# Designing an antibody Fv against a GntR family regulator

One glutamine stands out at this site: it sits near the end of a target helix, and both chains of the starting antibody Fv reach it. The target is a GntR family transcriptional regulator from Actinomycetes, possibly just one domain of it. None of these binders has been made or assayed, so all structures and binding effects are computed.

Target sequence: MPNRPADYLRVVNGITEQINSGELAVGDKLPTYAQLADQYSVSVSTAQAALRILRDRGLVEGQQGKGTFVAEH

Starting Fv: VH: DVQLQESGPGLVKPSQSLSLTCTVTGYSITSVSKWNWIRQFPGNELEWMGYIEYDGYISYNPSLKSRISITRDTSKNQFFLQLNPVTTEDTATYYCARSRFFPGILDYWGQGTLVTVSA VL: DIKMTQSPSLMSASPGEKVTMTCSASSSISLVYWYQQKPRSSPKPWIYLASNLASGVPARFSGSGSGTSYSLTISSMEAEDAATYYCQQSKRGISTFGAGTKLEIK

This is the structural model for those sequences.
Amino acid sequence: MPNRPADYLRVVNGITEQINSGELAVGDKLPTYAQLADQYSVSVSTAQAALRILRDRGLVEGQQGKGTFVAEH
Amino acid sequence: DVQLQESGPGLVKPSQSLSLTCTVTGYSITSVSKWNWIRQFPGNELEWMGYIEYDGYISYNPSLKSRISITRDTSKNQFFLQLNPVTTEDTATYYCARSRFFPGILDYWGQGTLVTVSA
Amino acid sequence: DIKMTQSPSLMSASPGEKVTMTCSASSSISLVYWYQQKPRSSPKPWIYLASNLASGVPARFSGSGSGTSYSLTISSMEAEDAATYYCQQSKRGISTFGAGTKLEIK
């Protein structure tokens, strides 16, 4: 019974929609990997993969020791 | 302002299906959010039943997985609960409620509708 | 399966007393919420992400905790604080509530 759309895409799309709608504004801090995993019903490694994609697209950026934030555009 | 309202039959016979509608006004159910069903038993215990997300992704309480269905009609801005079959132990007040992905709290609740399961 | 245990199930406090109630999880959790419910009303959002007060919640309330142990504290009990308080966790898209703590005024 298990078939789902790729889980990392649900996280990517959800965060992208929040950024596009303005619910997440430039400079806002994103949830931790553990919190994203729980919010989207995915594994921590899936949440990590999703955030890597969002960084590669320039939608978020990391600040070492401080977390992941919505990037400027 | 976001408002949620439950509707449906208040009396259901054992072994039949319980069906409820949540009508949402002031916010599109296709905007990024989760659309939850919660019930409260006569002893006041709360049980989260499941949700449907803005994009159609569904999560169910494992204890209900064999009996529960949550669906939606985006053109009417409504989402639905079906529980089949029911027993008298399903007598409860049923709430629909919204949560966002972050912070995740159930921020808007309907007023609740009592469903009694009785022969 | 995450079990949430609220303690105590029932308590009373006089006006001005400090009130603390607890919520324990069977394993570590990261998304914790509290709700206040009065008779004949829907639960109200009260505390989100363990320690942040929802809109309109009096400053005498606070939340704390991490891992498996969380608490709600009222620094000075008021009559209007008499209610039932529920904790909720979410993990991997599955939510569970504690059984509630009913708080009465003496």

H: and L: mark the binder's heavy and light chains, numbered sequentially, and unprefixed residues belong to the target. Each variant makes one replacement in the reference, meaning the best design so far.

## Around Asp38 and Gln39

In silico, changing H:lysine 34 to glutamate drops affinity far below that of the reference. In CDR-H1, H:Lys34 hydrogen-bonds to the backbone of Gln39, while glutamate only grazes that residue. Lysine can donate to a backbone carbonyl and a shorter, negative side chain cannot, which probably explains the loss.

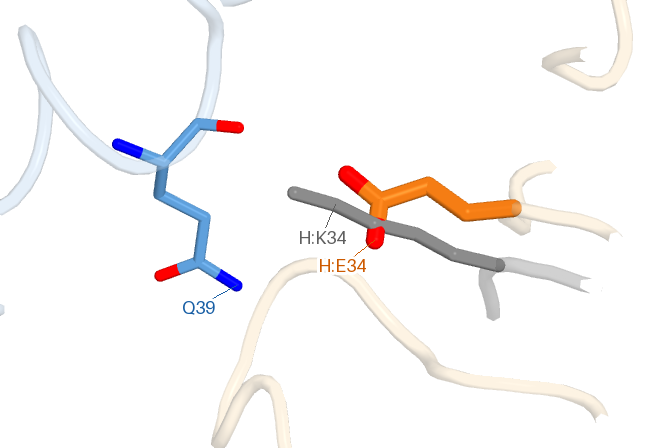
H:lysine 34 to glutamate beside Gln39, with the old side chain in gray, the new one in orange and the target in blue. Only one of the repeated predictions is pictured each time, with dashes for its possible hydrogen bonds; some don't hold up in repeat predictions, and the text doesn't count them.

The predicted binding call for L:serine 30 to asparagine is a gain. This CDR-L1 position keeps its hydrogen bond to Asp38 and adds one from its backbone to Gln35. The larger polar residue may settle the loop against the helix. This variant becomes the reference.

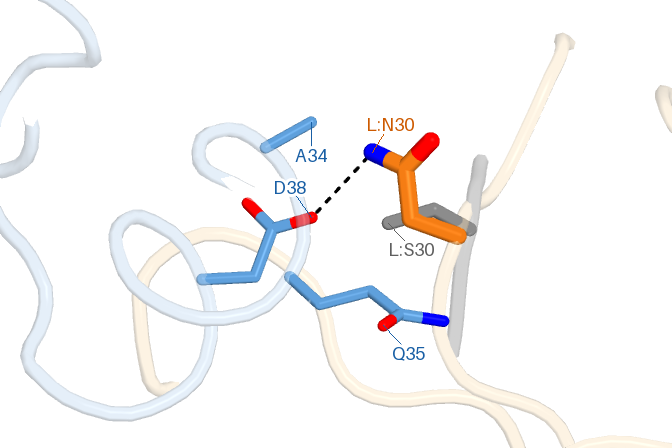
L:serine 30 to asparagine, with Ala34, Gln35 and Asp38.

Swap L:leucine 31 to arginine and the modelled binder ends up much weaker. Leucine rests against Gln35, Asp38 and Gln39. The arginine variant has no reliable pose, so its contacts can't tell us why it falls short.

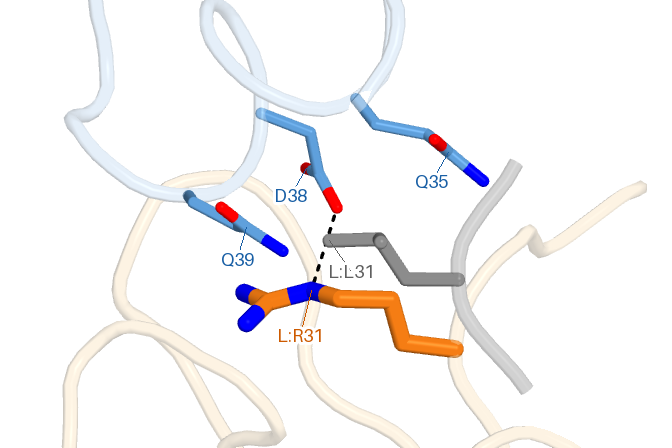
L:leucine 31 to arginine, with Gln35, Asp38 and Gln39.

If the binder instead takes L:leucine 31 to glutamine, its engagement is expected to be badly impaired. Glutamine merely brushes the same three residues. Both results suggest a need for compact, nonpolar packing, which makes sense because polar target side chains still have hydrocarbon stems to lean on. L:Leu31 stays.

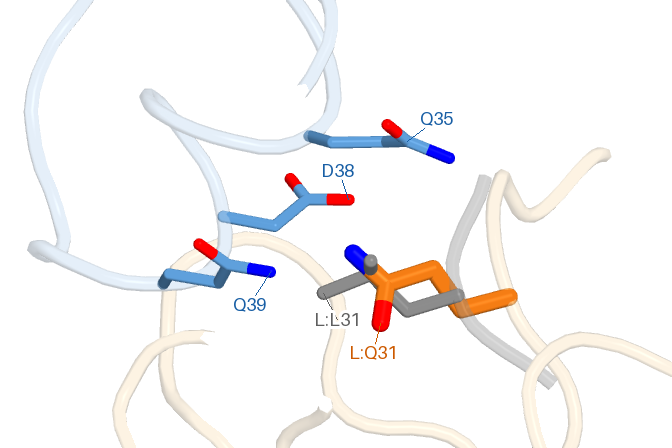
L:leucine 31 to glutamine, with Gln35, Asp38 and Gln39.

## CDR-H2 and Arg10

With H:tyrosine 57 changed to glutamate, predicted binding is weaker than for the reference. The ring lies against Arg10 and Ser41, whereas glutamate finds no lasting partner, even with an arginine nearby. H:Asp55 gains a salt bridge to Arg10 and H:Phe101 gains packing on Gln39, but L:Arg92 and L:Gly93 lose backbone hydrogen bonds to Ser41 and Asp38, respectively. The gains apparently don't cover the losses.

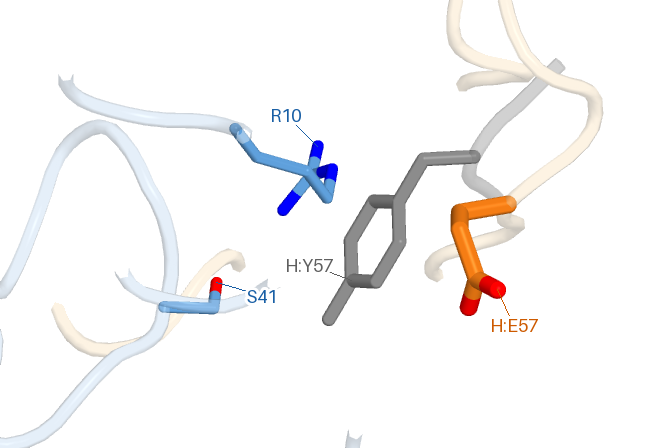
H:tyrosine 57 to glutamate, with Arg10 and Ser41.

Computed affinity declines sharply when H:glutamate 53 goes to histidine. Its salt bridge with Arg10 becomes a hydrogen bond. H:Asp55 again pairs with Arg10 and H:Phe101 settles on Gln39, without rescuing the variant. I read this as Arg10 favoring a negative charge at this particular position.

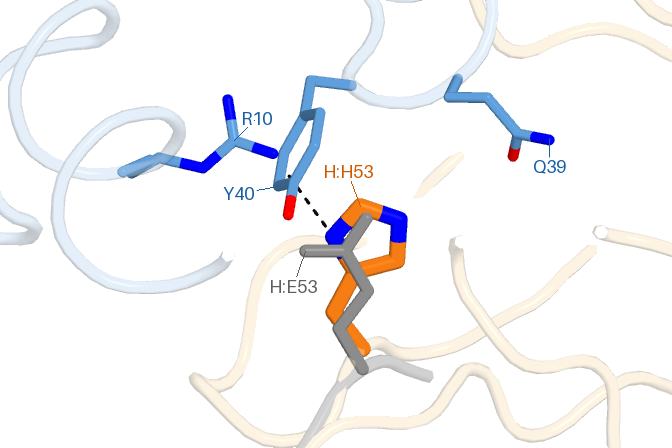
H:glutamate 53 to histidine, with Arg10, Gln39 and Tyr40.

## CDR-H3 and CDR-L3

For H:phenylalanine 101 to leucine, the predicted call is a large loss. Both residues make a backbone hydrogen bond to Gln39 and pack against Tyr40, so the contacts don't explain it. Possibly the broad aromatic ring fills the space beside Tyr40 better.

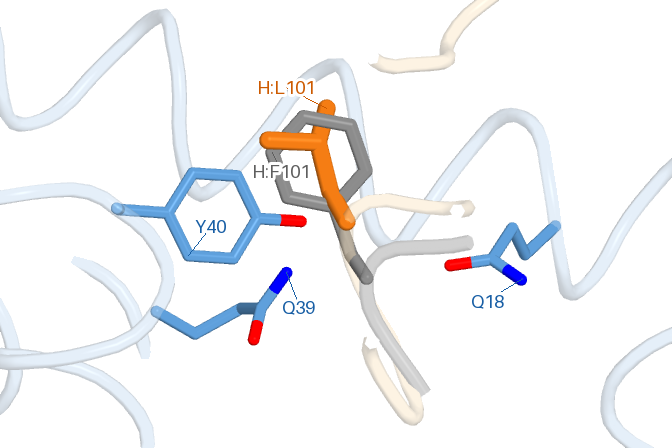
H:phenylalanine 101 to leucine, with Gln18, Gln39 and Tyr40.

Switch L:glycine 93 to methionine and you get a weaker binder in the model. Methionine touches Ser41, but glycine's backbone-to-backbone hydrogen bond with Asp38 disappears. L:Lys91 also leaves Asp38 and H:Tyr57 leaves Arg10 and Ser41, while H:Glu53 and H:Asp55 form salt bridges with Arg4. Adding a side chain to this CDR-L3 position seems to shift the whole fit, so glycine stays.

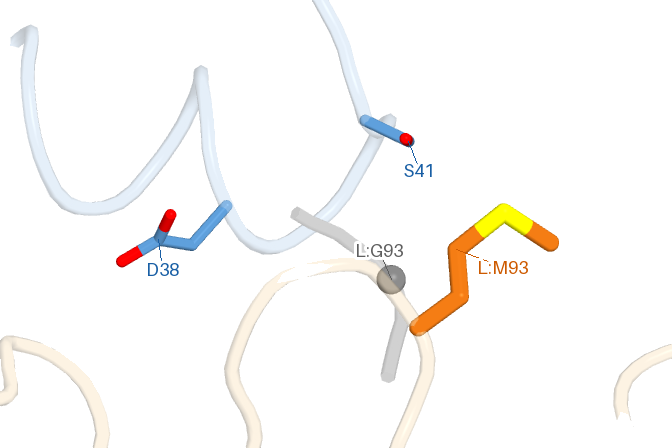
L:glycine 93 to methionine, with Asp38 and Ser41.

## CDR-H1 and the Glu17 helix

Changing H:valine 32 to leucine is predicted to enhance engagement. Valine covers Glu17 and Gln18, and the longer leucine also reaches Gly14. A glycine leaves an open patch on a helix, which a nonpolar side chain can plausibly fill. The gain comes even though H:Tyr57 loses its packing on Arg10 and Ser41, and L:Arg92 its backbone bond to Ser41. This is the new reference.

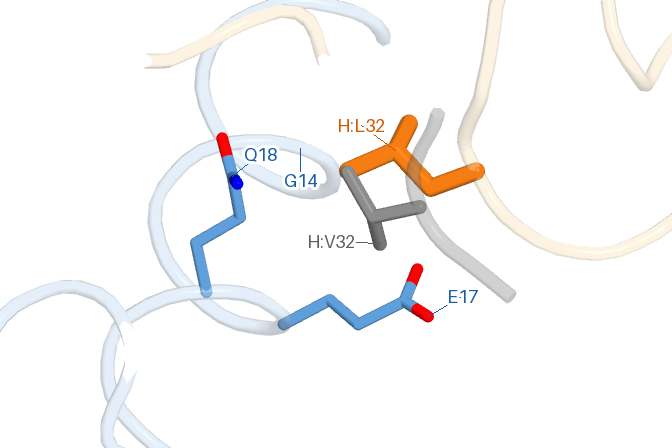
H:valine 32 to leucine, with Gly14, Glu17 and Gln18.

With H:leucine 32 replaced by aspartate, modelled binding is far weaker. Packing across those three residues shrinks to a faint touch on Gln18, although H:Glu53 gains a salt bridge to Arg4. Aspartate probably suffers both from lost nonpolar surface and from sitting near the negative Glu17.

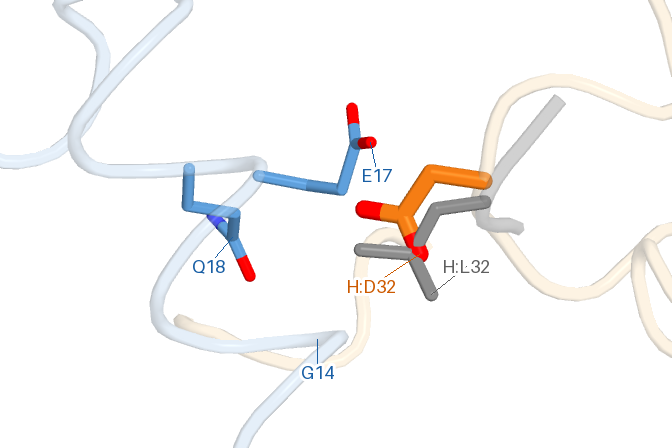
H:leucine 32 to aspartate, with Gly14, Glu17 and Gln18.

In silico, H:leucine 32 to asparagine lowers affinity relative to the reference. Asparagine only skims Gly14, Glu17 and Tyr40, and new salt bridges from H:Glu53 to Arg4 and H:Arg100 to Glu17 don't compensate. The drop is milder than with aspartate, consistent with losing the packing but avoiding the charge repulsion. H:Leu32 is kept.

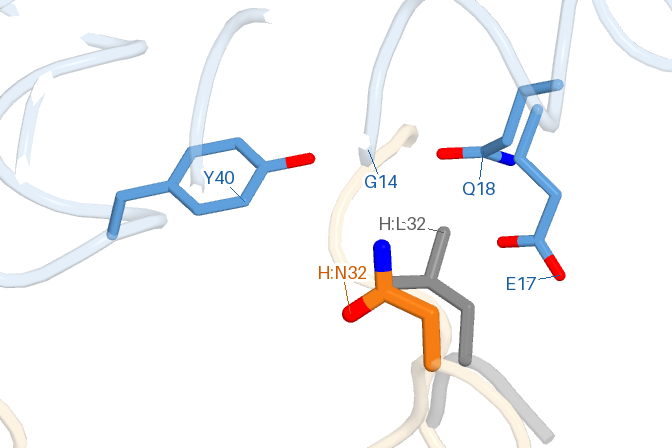
H:leucine 32 to asparagine, with Gly14, Glu17, Gln18 and Tyr40.

## Near Arg10, Gln39 and Glu23

The computed binding call for H:tyrosine 57 to arginine is a gain. In this reference the tyrosine has only a glancing contact with Arg4. Arginine forms a salt bridge with Asp7 and lies along Arg10, despite their like charges. The pairing with Asp7 presumably outweighs that repulsion, and the same aspartate could help explain why glutamate did poorly here. The variant becomes the reference.

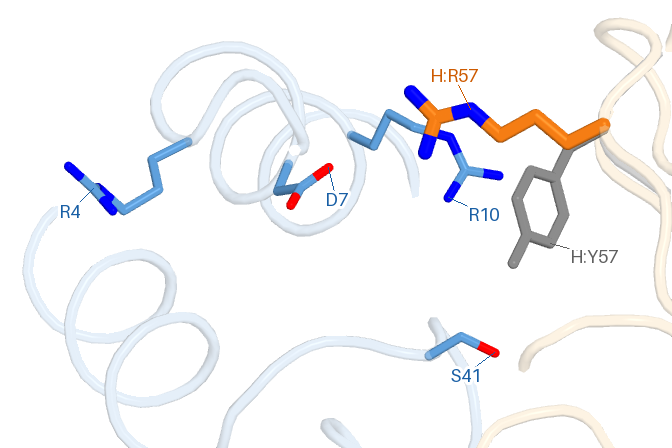
H:tyrosine 57 to arginine, with Arg4, Asp7, Arg10 and Ser41.

Swap L:tyrosine 33 to leucine and the binder is predicted to end up much weaker. The tyrosine hardly reaches Gln39, and leucine has no stable target contact. However, H:Phe101 and H:Pro103 both lose backbone hydrogen bonds to Gln39, and L:Asn30 stops packing on Gln35. This CDR-L1 ring probably supports the surrounding loops, so it stays.

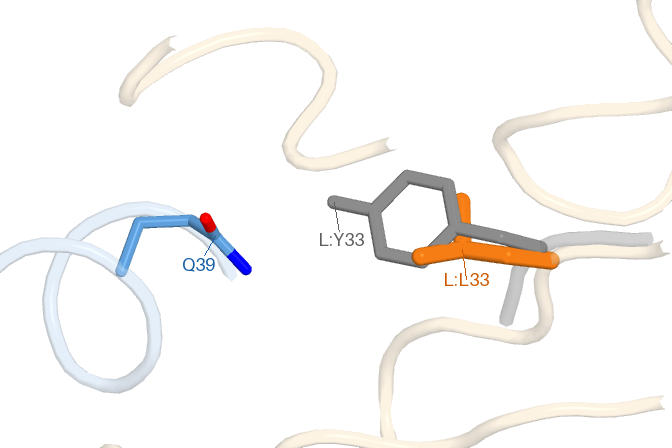
L:tyrosine 33 to leucine, with Gln39.

If the binder takes H:phenylalanine 102 to tyrosine, its engagement is expected to be preserved. Either ring packs against Leu24 and Pro31, with the same backbone hydrogen bond to Gln18. The hydroxyl appears to add little on this nonpolar patch, and the reference keeps phenylalanine.

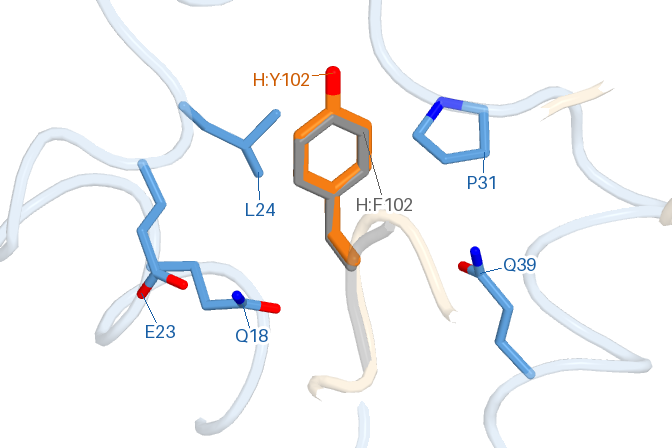
H:phenylalanine 102 to tyrosine, with Gln18, Glu23, Leu24, Pro31 and Gln39.

With H:arginine 100 changed to tryptophan, predicted binding is far weaker than for the reference. This CDR-H3 arginine forms a salt bridge with Glu23, while tryptophan just packs against Gln18 and Glu23. Bulk seems a poor substitute for charge pairing, and the replacement is dropped.

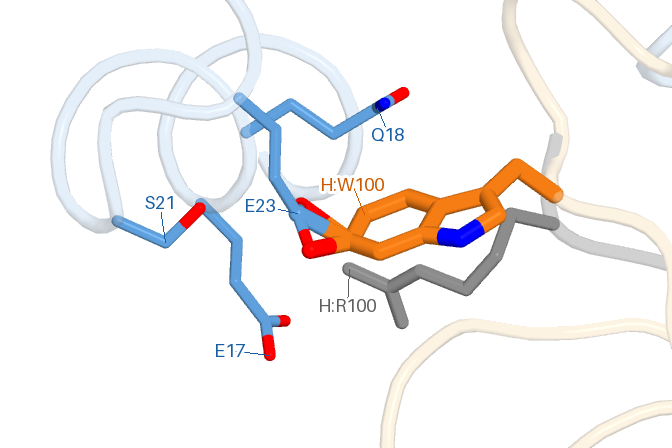
H:arginine 100 to tryptophan, with Glu17, Gln18, Ser21 and Glu23.

## The interface as a whole

The best design carries L:serine 30 to asparagine, H:valine 32 to leucine and H:tyrosine 57 to arginine. It is predicted to bind far better than the starting Fv, with a confidently modelled interface.

Final Fv: VH: DVQLQESGPGLVKPSQSLSLTCTVTGYSITSLSKWNWIRQFPGNELEWMGYIEYDGRISYNPSLKSRISITRDTSKNQFFLQLNPVTTEDTATYYCARSRFFPGILDYWGQGTLVTVSA VL: DIKMTQSPSLMSASPGEKVTMTCSASSSINLVYWYQQKPRSSPKPWIYLASNLASGVPARFSGSGSGTSYSLTISSMEAEDAATYYCQQSKRGISTFGAGTKLEIK

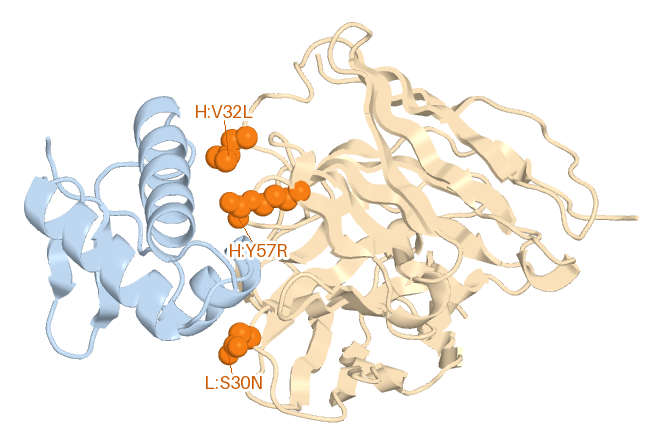
The final complex, with the target in pale blue, the binder in pale orange and the side chains that differ from the start as orange spheres.

The predictions favor building around Asp38 and Gln39. That means a donor at H:Lys34, compact nonpolar packing at L:Leu31, a hydrogen-bonding amide at L:Asn30 and a bare backbone at L:Gly93. They also favor keeping L:Tyr33, whose contribution looks indirect.

Elsewhere, they favor leucine at H:32 over Gly14, phenylalanine at H:101 against Tyr40, and either phenylalanine or tyrosine at H:102 on Leu24 and Pro31. The charges should complement the target, with H:Glu53 facing Arg10, H:Arg57 facing Asp7 and H:Arg100 facing Glu23.

They argue against acids at H:32, H:34 and H:57, polar replacements for either leucine, shrinking H:Phe101 or L:Tyr33 to leucine, and trading the salt bridges at H:53 or H:100 for neutral contacts.